# Fitting a nanobody to a STAS domain

A leucine on a surface loop marked the centre of this binding site on the target, a STAS domain-containing protein from Gammaproteobacteria. Around it lay several glycines, a glutamate, a histidine and a stretch of β-sheet. The binder was a 113-residue nanobody. All structures and binding outcomes described here came from computation, and none was measured.

Target sequence: MLEIKQNGAVLQFVGELNCHTVVAHWPFKLLATMPKQAVFDLGGLLHVDTAGLAWLIQQLAKAQQLGISLKFQQMPEQLRSLANVSDVLALLPTD

Starting nanobody: DVQLVESGGGLVQPGGSLRLSCAASESIAGINSLAWYRQGPGEQRELVAVILRGGNTKYADSVKGRFTISRDNAKNMVYLLMSNLRPEDTAVYYCNRGYERPWGQGTQVTVSS

Folding the sequences together gives this model.
């Protein structure tokens, strides 16, 4: 189960972001409709695997192509650890 | 780390109600996401309900409108109120904070006529 709720410029992620749930959001059409400054609120995530992390990084690349400034908020510590061991933590746009 | 212990399961008739409890060994006030999962016979564990620190909730479509998750930070408790139970709700129910934290023993819910 994964839900992504839009509240203005903020997308709130709730549930699990993994190889099973990302397929429903490929391509992620909602991103193209976001304001020029957008935020992913990740505090509602219970689990992220490497497919979920790859999907997040792809959204960063897509946002850059669209001229959207994308930030992540409330990143769970376990996601930070996954990003670190995957050598991509420095790429993530956190506070 | 925090231990979560589930209770309140039992045998109930279809259409019945149960309230599951999840007792935490430490304060849950700082835990953003708390959830109930369930695993039916021969099935994978599935996410049923989530509650965030700010009170926002999300439910699986199969239980939406019938189940209510709540949290009591003062008592370090998470609850799942289950109403209008169906045979398909038969499962072991688990409380967890996610991110591959250890699972408890769960609490069995059996819905049978």
């Amino acid at each position: 189960m994964l839900e992504i709720k839009q509240n203005g410029a903020v997308l709130q992620f709730v549930g699990e972001l993994n190889c099973h749930t990302v397929v429903a959001h490929w391509p992620f059409k909602l991103l193209a409709t976001m304001p020029k400054q957008a935020v992913f609120d990740l505090g509602g995530l219970l689990h992220v695997d490497t497919a979920g992390l790859a999907w997040l990084i792809q959204q960063l690349a897509k946002a850059q192509q669209l001229g959207i400034s994308l930030k992540f908020q409330q990143m769970p510590e376990q996601l930070r650890s996954l990003a670190n061991v995957s050598d991509v933590l420095a790429l993530l746009p956190t506070d | 780390d925090v231990q979560l212990v589930e209770s309140g399961g039992g045998l109930v008739q279809p259409g019945g109600s149960l309230r599951l409890s999840c007792a935490a060994s430490e304060s849950i006030a700082g835990i953003n996401s708390l959830a109930w999962y369930r695993q039916g016979p021969g099935e994978q564990r599935e996410l049923v309900a989530v509650i965030l620190r700010g009170g926002n909730t999300k439910y699986a479509d199969s239980v939406k409108g019938r189940f209510t998750i709540s949290r009591d930070n003062a008592k370090n408790m998470v609850y799942l109120l289950m109403s209008n139970l169906r045979p398909e709700d038969t499962a072991v129910y688990y409380c967890n904070r996610g991110y591959e934290r250890p699972w408890g023993q769960g609490t069995q819910v059996t819905v049978s006529s």

Residues are numbered sequentially along each chain, without an antibody numbering scheme.

In the starting model, the binder's Ser33, Ala35, Leu47 and Val50 surrounded that leucine, target Leu46. Binder Tyr37, in the framework, hydrogen-bonded to target Glu16. Of the nanobody's three binding loops, CDR1 met target Gly43, CDR2 faced the strands, and CDR3 lay by target His47. In each trial, a script made one or two replacements in the running best, initially the starting nanobody.

## Trial 1

Binder Arg101 to Asp reversed the charge of a CDR3 residue that only grazed target Gln78. The running best was predicted to remain the better binder. The variant could not be placed reliably on the target, and so faint an original contact does not explain the loss.

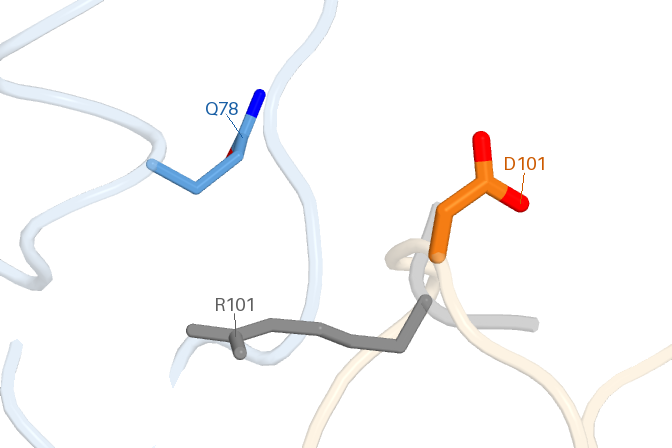
Arg101 to Asp near target Gln78, with the old side chain in gray, the new one in orange and the target in blue. These views use one predicted model apiece and draw its polar contacts as dashes; only those that persist from model to model count as bonds in the text.

## Trial 2

Binder Ser33 to Met lengthened a CDR1 side chain that rested against target Leu46. The predicted advantage went to the running best. No dependable binding arrangement emerged for the variant. Methionine probably needed more room than was available where CDR1 met the target loop.

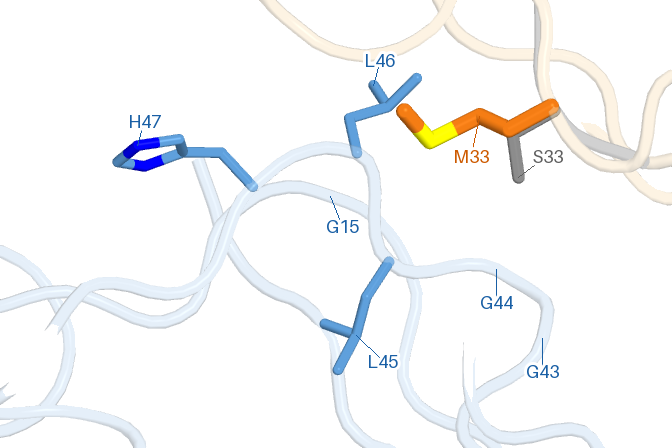
Ser33 to Met, overlaid on the earlier pose, near target Gly43, Gly44 and Leu46.

## Trial 3

Binder Tyr99 to Phe removed a hydroxyl from CDR3. The tyrosine had hydrogen-bonded to the backbone of target Leu45, made a main-chain hydrogen bond with Leu46, and touched His47, Pro76 and Gln78. Computed affinity was about the same, and the replacement was not kept. Phenylalanine preserved the main-chain bond and lay against target residues Leu45 through Val48, Pro76 and Gln78. The hydroxyl seemed dispensable, perhaps because added packing offset its loss.

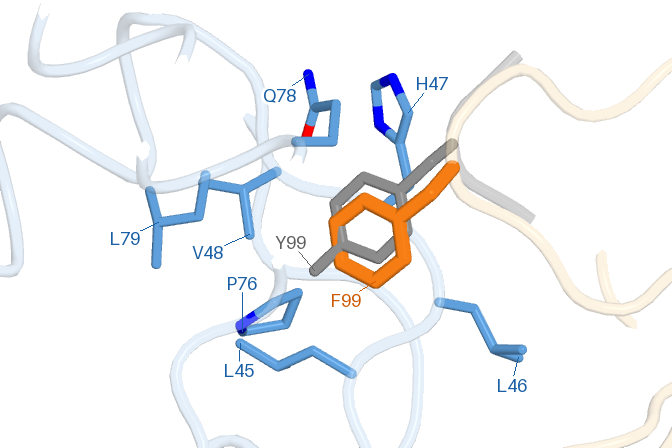
Tyr99 to Phe among target Leu45, Leu46, His47, Pro76 and Gln78.

## Trial 4

Binder Ser33 to Thr added a methyl group beside target Leu46. The variant was expected to bind about as strongly, so serine stayed. Threonine hydrogen-bonded to the backbone of target Gly43 and touched Gly44 and Leu46. A little extra volume apparently fitted, though the new contacts brought no evident benefit.

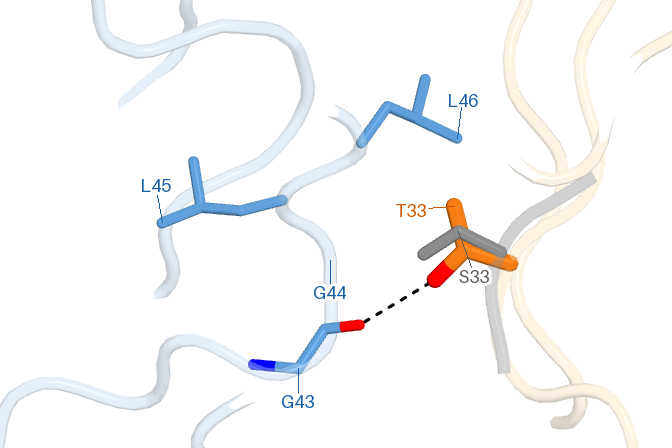
Ser33 to Thr beside target Gly43, Gly44 and Leu46.

## Trial 5

Binder Arg97 to Tyr and Tyr99 to Asn came together in CDR3. Arg97 had only brushed target Leu46, whereas Tyr99 had engaged the target's loop backbone, His47, Pro76 and Gln78. With both in place, predicted binding stayed level, and neither was adopted. Tyr97 remained marginal, Asn99 touched only target His47, and binder Tyr37 lost its bond to target Glu16, while binder Ser33 gained contact with target Gly44. The ring at position 99 may have mattered less than its contacts suggested, although compensation between the replacements was possible.

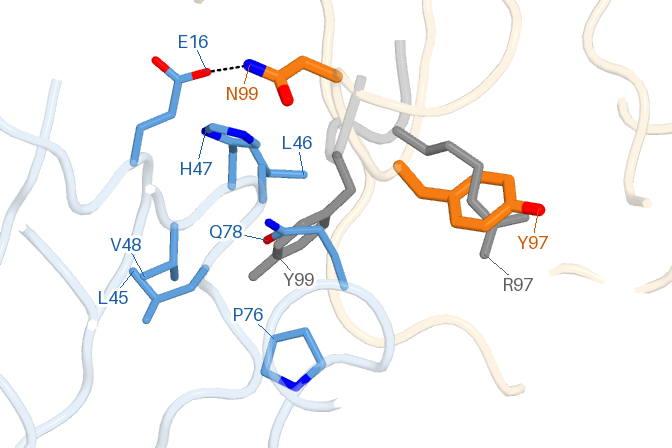
Arg97 to Tyr and Tyr99 to Asn near target Glu16, Leu46 and His47.

## Trial 6

Binder Glu100 to Asp shortened an acidic CDR3 residue that scarcely reached target His47. The nanobody bound with essentially unchanged strength in the model, and glutamate stayed. Aspartate was just as peripheral. Elsewhere, binder Ser33 met target Gly44 and binder Asn56 hydrogen-bonded to target Gln12, without apparent gain.

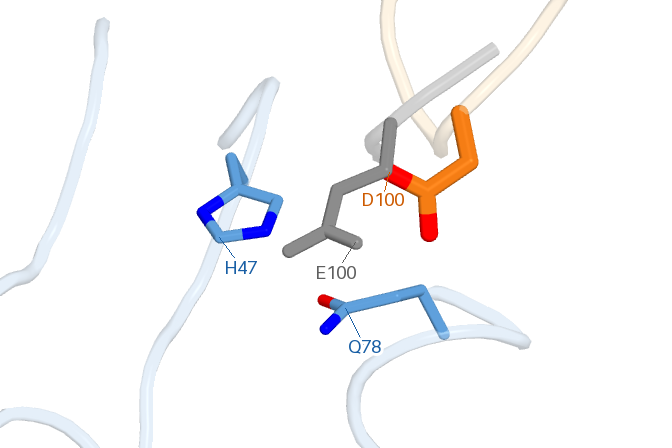
Glu100 to Asp beside target His47 and Gln78.

## Trial 7

Binder Tyr59 to Asp in CDR2 was paired with Gly98 to Phe in CDR3. The old residues had made glancing contact with target Met1 and Leu46, respectively. The running best came out as the better predicted binder. The variant's position on the target was uncertain. A ring in place of glycine might have crowded the interface or restricted the loop, but the aspartate could equally have been responsible.

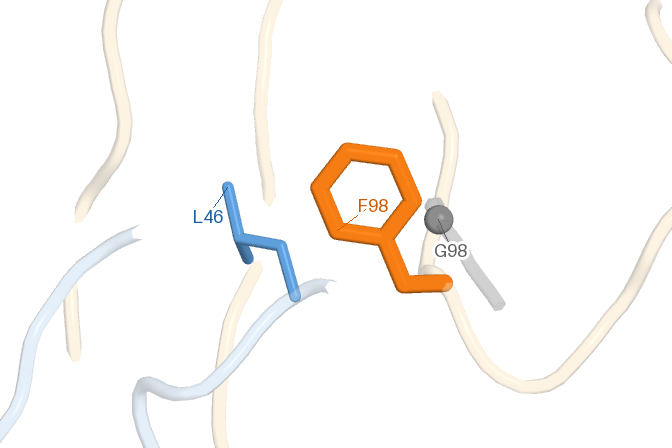
Gly98 to Phe beside target Leu46.

## Trial 8

Binder Lys58 to Ser shortened a CDR2 residue that had formed a salt bridge with target Glu3 and also lain against Met1 and Val14. The predicted advantage went to the variant by a large margin, and it became the running best.

Serine hydrogen-bonded to target Glu3 and Lys5 and still touched Val14. The backbone of binder Thr57 gained a hydrogen bond to target Lys5, and binder Asn56 bonded to target Gln12, although binder Tyr37 lost its bond to target Glu16. The small side chain probably let CDR2 settle against the strands, and it removed a positive charge near target Lys5. An exposed salt bridge can be worth less than such a close fit.

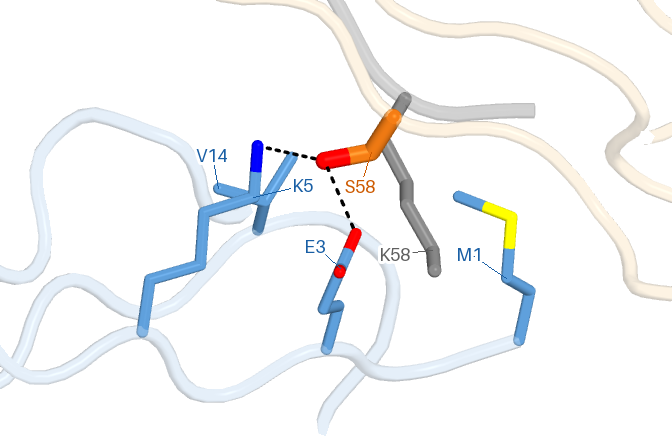
Lys58 to Ser among target Met1, Glu3, Lys5 and Val14.

## Trial 9

Binder Ala35 to Tyr enlarged a CDR1 residue touching target Leu46, while Ser58 to Gly removed the side chain bonded to target Glu3 and Lys5. Computed affinity was greatly diminished, and no trustworthy model of the complex resulted. Tyrosine may have filled the space the leucine needed, and glycine could not supply serine's hydroxyl, but the two effects could not be separated.

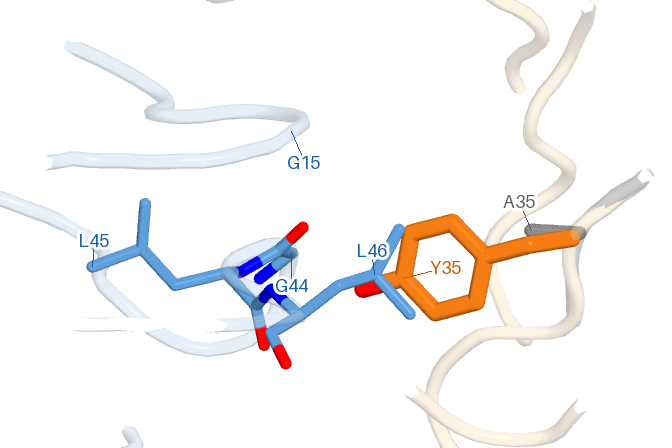
Ala35 to Tyr, overlaid on the earlier pose, near target Gly15 and Leu46.

## Trial 10

Binder Gly54 to Ser accompanied Tyr99 to Arg. Gly54, in CDR2, had no lasting target contact, while Tyr99 lay against target Leu45, Leu46, His47, Pro76 and Gln78. The variant was predicted to bind more strongly, and both replacements were carried forward.

Arg99 formed a salt bridge with target Glu16 and leaned on His47. Binder Tyr37 regained its bond to that glutamate, and binder Glu100 now hydrogen-bonded to the histidine. Ser54 still made no consistent contact. The polar network around the arginine was a plausible explanation, though this trial alone could not assign the credit.

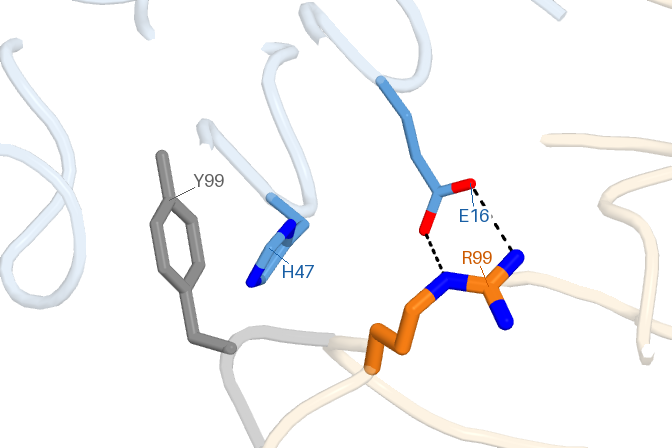
Tyr99 to Arg near target Glu16 and His47, with the old binder overlaid on the new pose.

## Trial 11

Binder Val50 to Ile and Ser58 to Leu added hydrophobic bulk to CDR2. Val50 had touched target Met1, Val14 and Leu46, and Ser58 had hydrogen-bonded to target Glu3. With the pair in place, predicted binding fell sharply. Ile50 additionally reached target Gly15 and Leu58 reached target Met1, but the hydrogen bond to Glu3 vanished, as did those from binder Thr57 to target Lys5 and from binder Tyr37 to target Glu16. The added bulk probably disturbed the polar fit.

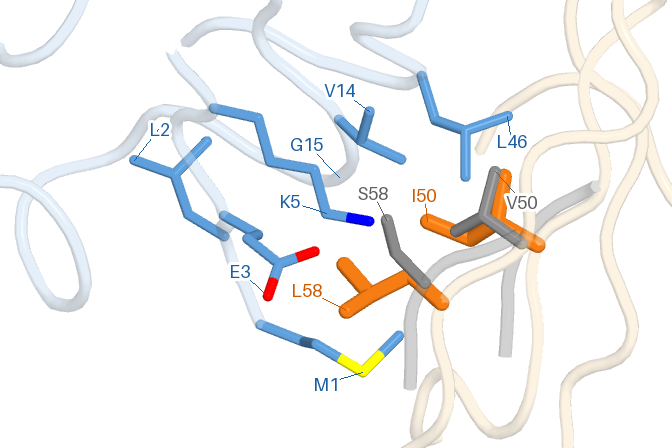
Val50 to Ile and Ser58 to Leu near target Met1, Glu3, Val14 and Leu46.

## Trial 12

Binder Ser33 to Gly and Ala35 to Pro changed residues that both touched target Leu46, the serine by now also bonding to the backbone of target Gly43. Bearing these replacements, the nanobody bound far less strongly in the model. Pro35 still met the leucine, but Gly33 hardly reached the target, and binder Leu52 traded contact with target Gly44 for Gln12. Glycine loosens a backbone and proline removes its amide hydrogen, so either could have unsettled this surface.

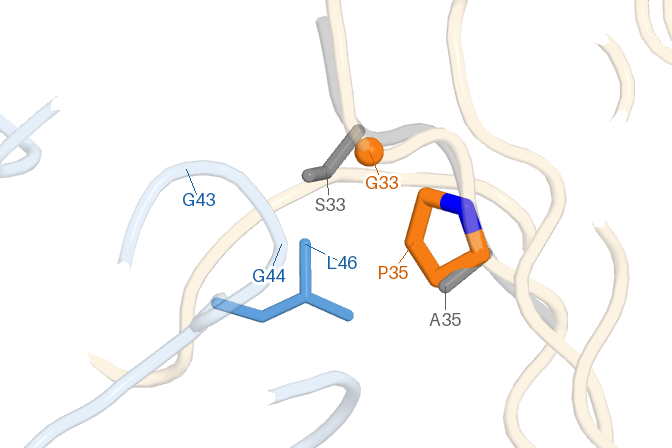
Ser33 to Gly and Ala35 to Pro beside target Gly43, Gly44 and Leu46.

## Trial 13

Binder Ser58 to Lys restored the original residue where serine had bonded to target Glu3 and touched Val14. The running best was predicted to be much the better binder. Lysine touched target Met1 and Glu3 without forming a salt bridge. Binder Thr57 lost its backbone bond to target Lys5, and binder Ala60 left target Met1. This single replacement supported the idea that a long side chain here held CDR2 away from the strands.

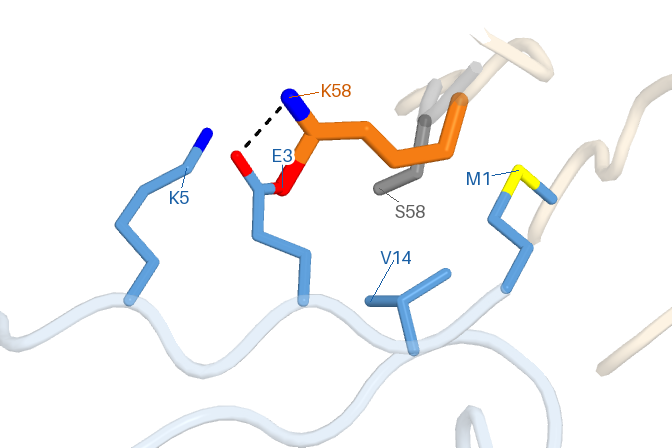
Ser58 to Lys among target Met1, Glu3, Lys5 and Val14.

## Trial 14

Binder Thr57 to Trp and Tyr59 to Asn altered the neighbours of Ser58. Thr57 had bonded through its backbone to target Lys5, while Tyr59 skimmed target Met1 and Glu3. The computed comparison heavily favored the running best. Trp57 kept the backbone bond, and binder Ser58 gained a bond to target Lys5 while losing touch with Val14. These modest shifts do not explain so large a loss.

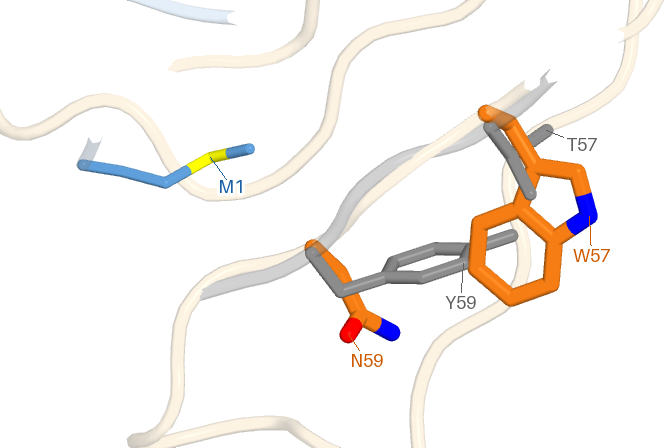
Thr57 to Trp and Tyr59 to Asn with target Met1.

## Trial 15

Binder Ser33 to Leu put a branched hydrocarbon where serine had bonded to target Gly43 and touched Leu46. Predicted affinity dropped far below that of the running best. Leu33 contacted target Gly44 and Leu46, but binder Leu52 lost contact with target Val14 and Gly44. As with methionine, size was the likely problem: the new side chain seemed to make its contacts at a neighbour's expense.

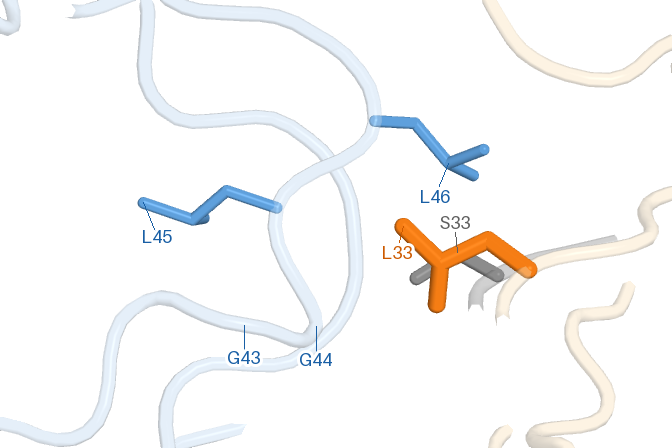
Ser33 to Leu beside target Gly43, Gly44 and Leu46.

## Trial 16

Binder Asn32 to Thr and Ala35 to Trp both lay in CDR1. Asn32 had hydrogen-bonded to the backbone of target Gly43, and Ala35 had sat against target Leu46. The variant was expected to bind far less strongly. It found no convincing placement on the target. A large ring at position 35 again suggested crowding of the leucine, although neither ring was tested alone.

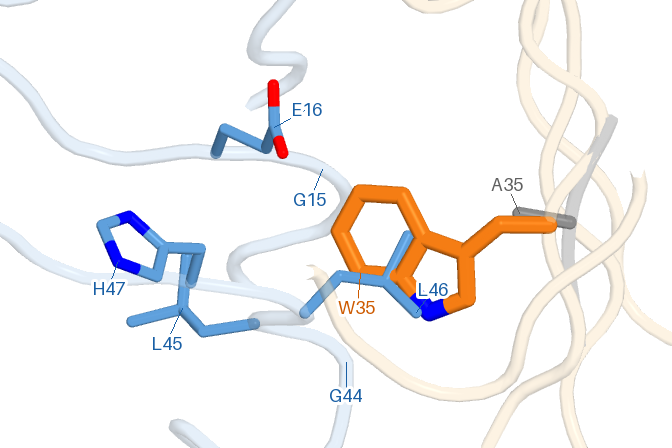
Ala35 to Trp, overlaid on the earlier pose, near target Gly15, Glu16 and Leu46.

## Trial 17

Binder Arg99 to Lys kept the positive charge of a residue that paired with target Glu16 and rested on His47. With lysine in place, predicted binding fell. It still touched the histidine but made no salt bridge, and binder Ser33, Leu52 and Ala60 each lost an interaction. Charge alone seemed insufficient. Arginine's longer reach and flat guanidinium group probably suited the glutamate better.

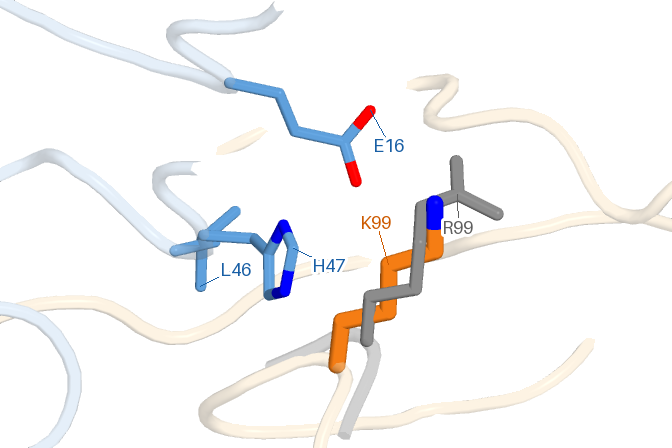
Arg99 to Lys near target Glu16, Leu46 and His47.

## Trial 18

Binder Asn32 to His exchanged the amide bonded to the backbone of target Gly43 for a polar ring. The nanobody bound with about the same modelled strength, so asparagine stayed. Histidine kept the hydrogen bond and also pressed against the glycine, suggesting that either donor could serve here.

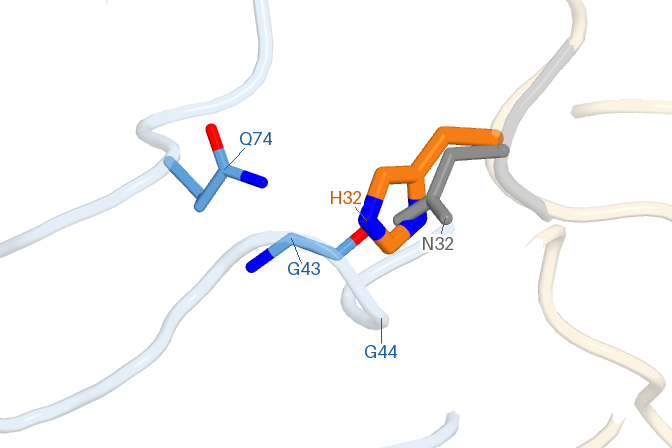
Asn32 to His near target Gly43, Gly44 and Gln74.

## Trial 19

Binder Ser33 to Ala removed the hydroxyl from a residue that bonded to target Gly43 and touched Leu46. The variant was predicted to outperform the running best, and it was kept. Alanine gave up the hydrogen bond but nestled against target Gly44 and Leu46, while binder Leu52 gained contact with target Gln12. A hydroxyl must shed water to enter an interface, and serine's bond may not have repaid that cost beside a hydrophobic leucine.

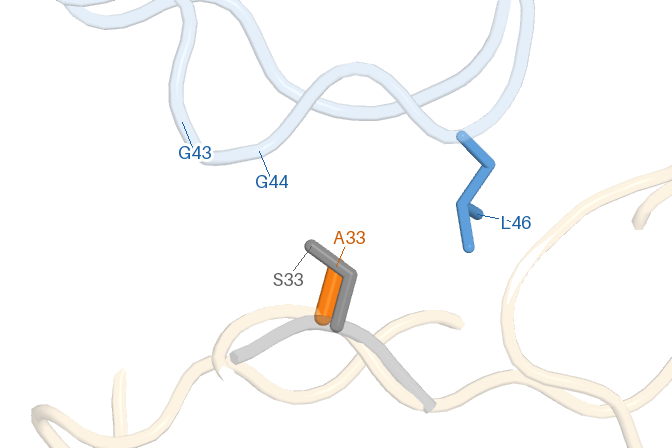
Ser33 to Ala beside target Gly43, Gly44 and Leu46.

## What this target wants from a binder

The overall best design carried Ser33 to Ala, Gly54 to Ser, Lys58 to Ser and Tyr99 to Arg. It was predicted to bind far better than the starting nanobody, with a confidently modelled interface.

Final nanobody: DVQLVESGGGLVQPGGSLRLSCAASESIAGINALAWYRQGPGEQRELVAVILRSGNTSYADSVKGRFTISRDNAKNMVYLLMSNLRPEDTAVYYCNRGRERPWGQGTQVTVSS

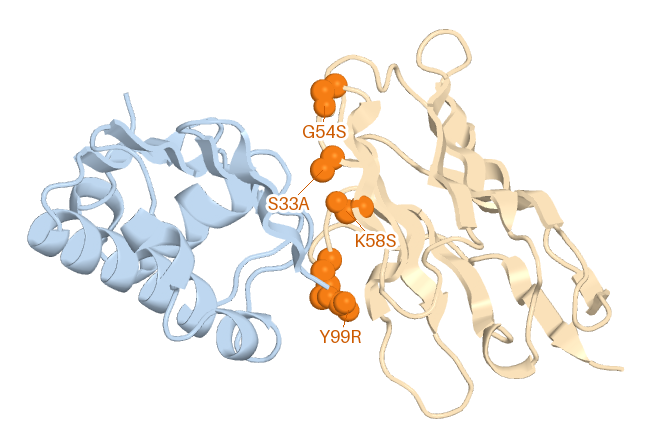
The whole final complex, with the target in pale blue, the binder in pale orange and the side chains that differ from the start as orange spheres.

Around target Leu46, the predictions favored small side chains at binder positions 33 and 35, flanked by hydrophobic Leu47 and Val50. Alanine did best at 33, with serine and threonine tolerated. At binder position 32, asparagine or histidine could bond to the backbone of target Gly43.

Along the target's strands, the predictions favored a small polar residue at binder position 58. Serine there bonded to target Glu3 and appeared to let the binder's Thr57 backbone reach target Lys5. At binder position 99 they favored arginine, which joined binder Tyr37 in holding target Glu16 and binder Glu100 in contacting target His47. The contribution of binder Ser54 remained unknown.

The clearest things to avoid in the binder were methionine or leucine at 33, lysine at 58, lysine in place of arginine at 99, and aspartate at 101. Paired replacements also warned, less conclusively, against rings at 35, leucine or glycine at 58, and the loss of Tyr59. Overall, the predictions favored small residues where the two proteins approached closely, and a long positive side chain where it could reach target Glu16.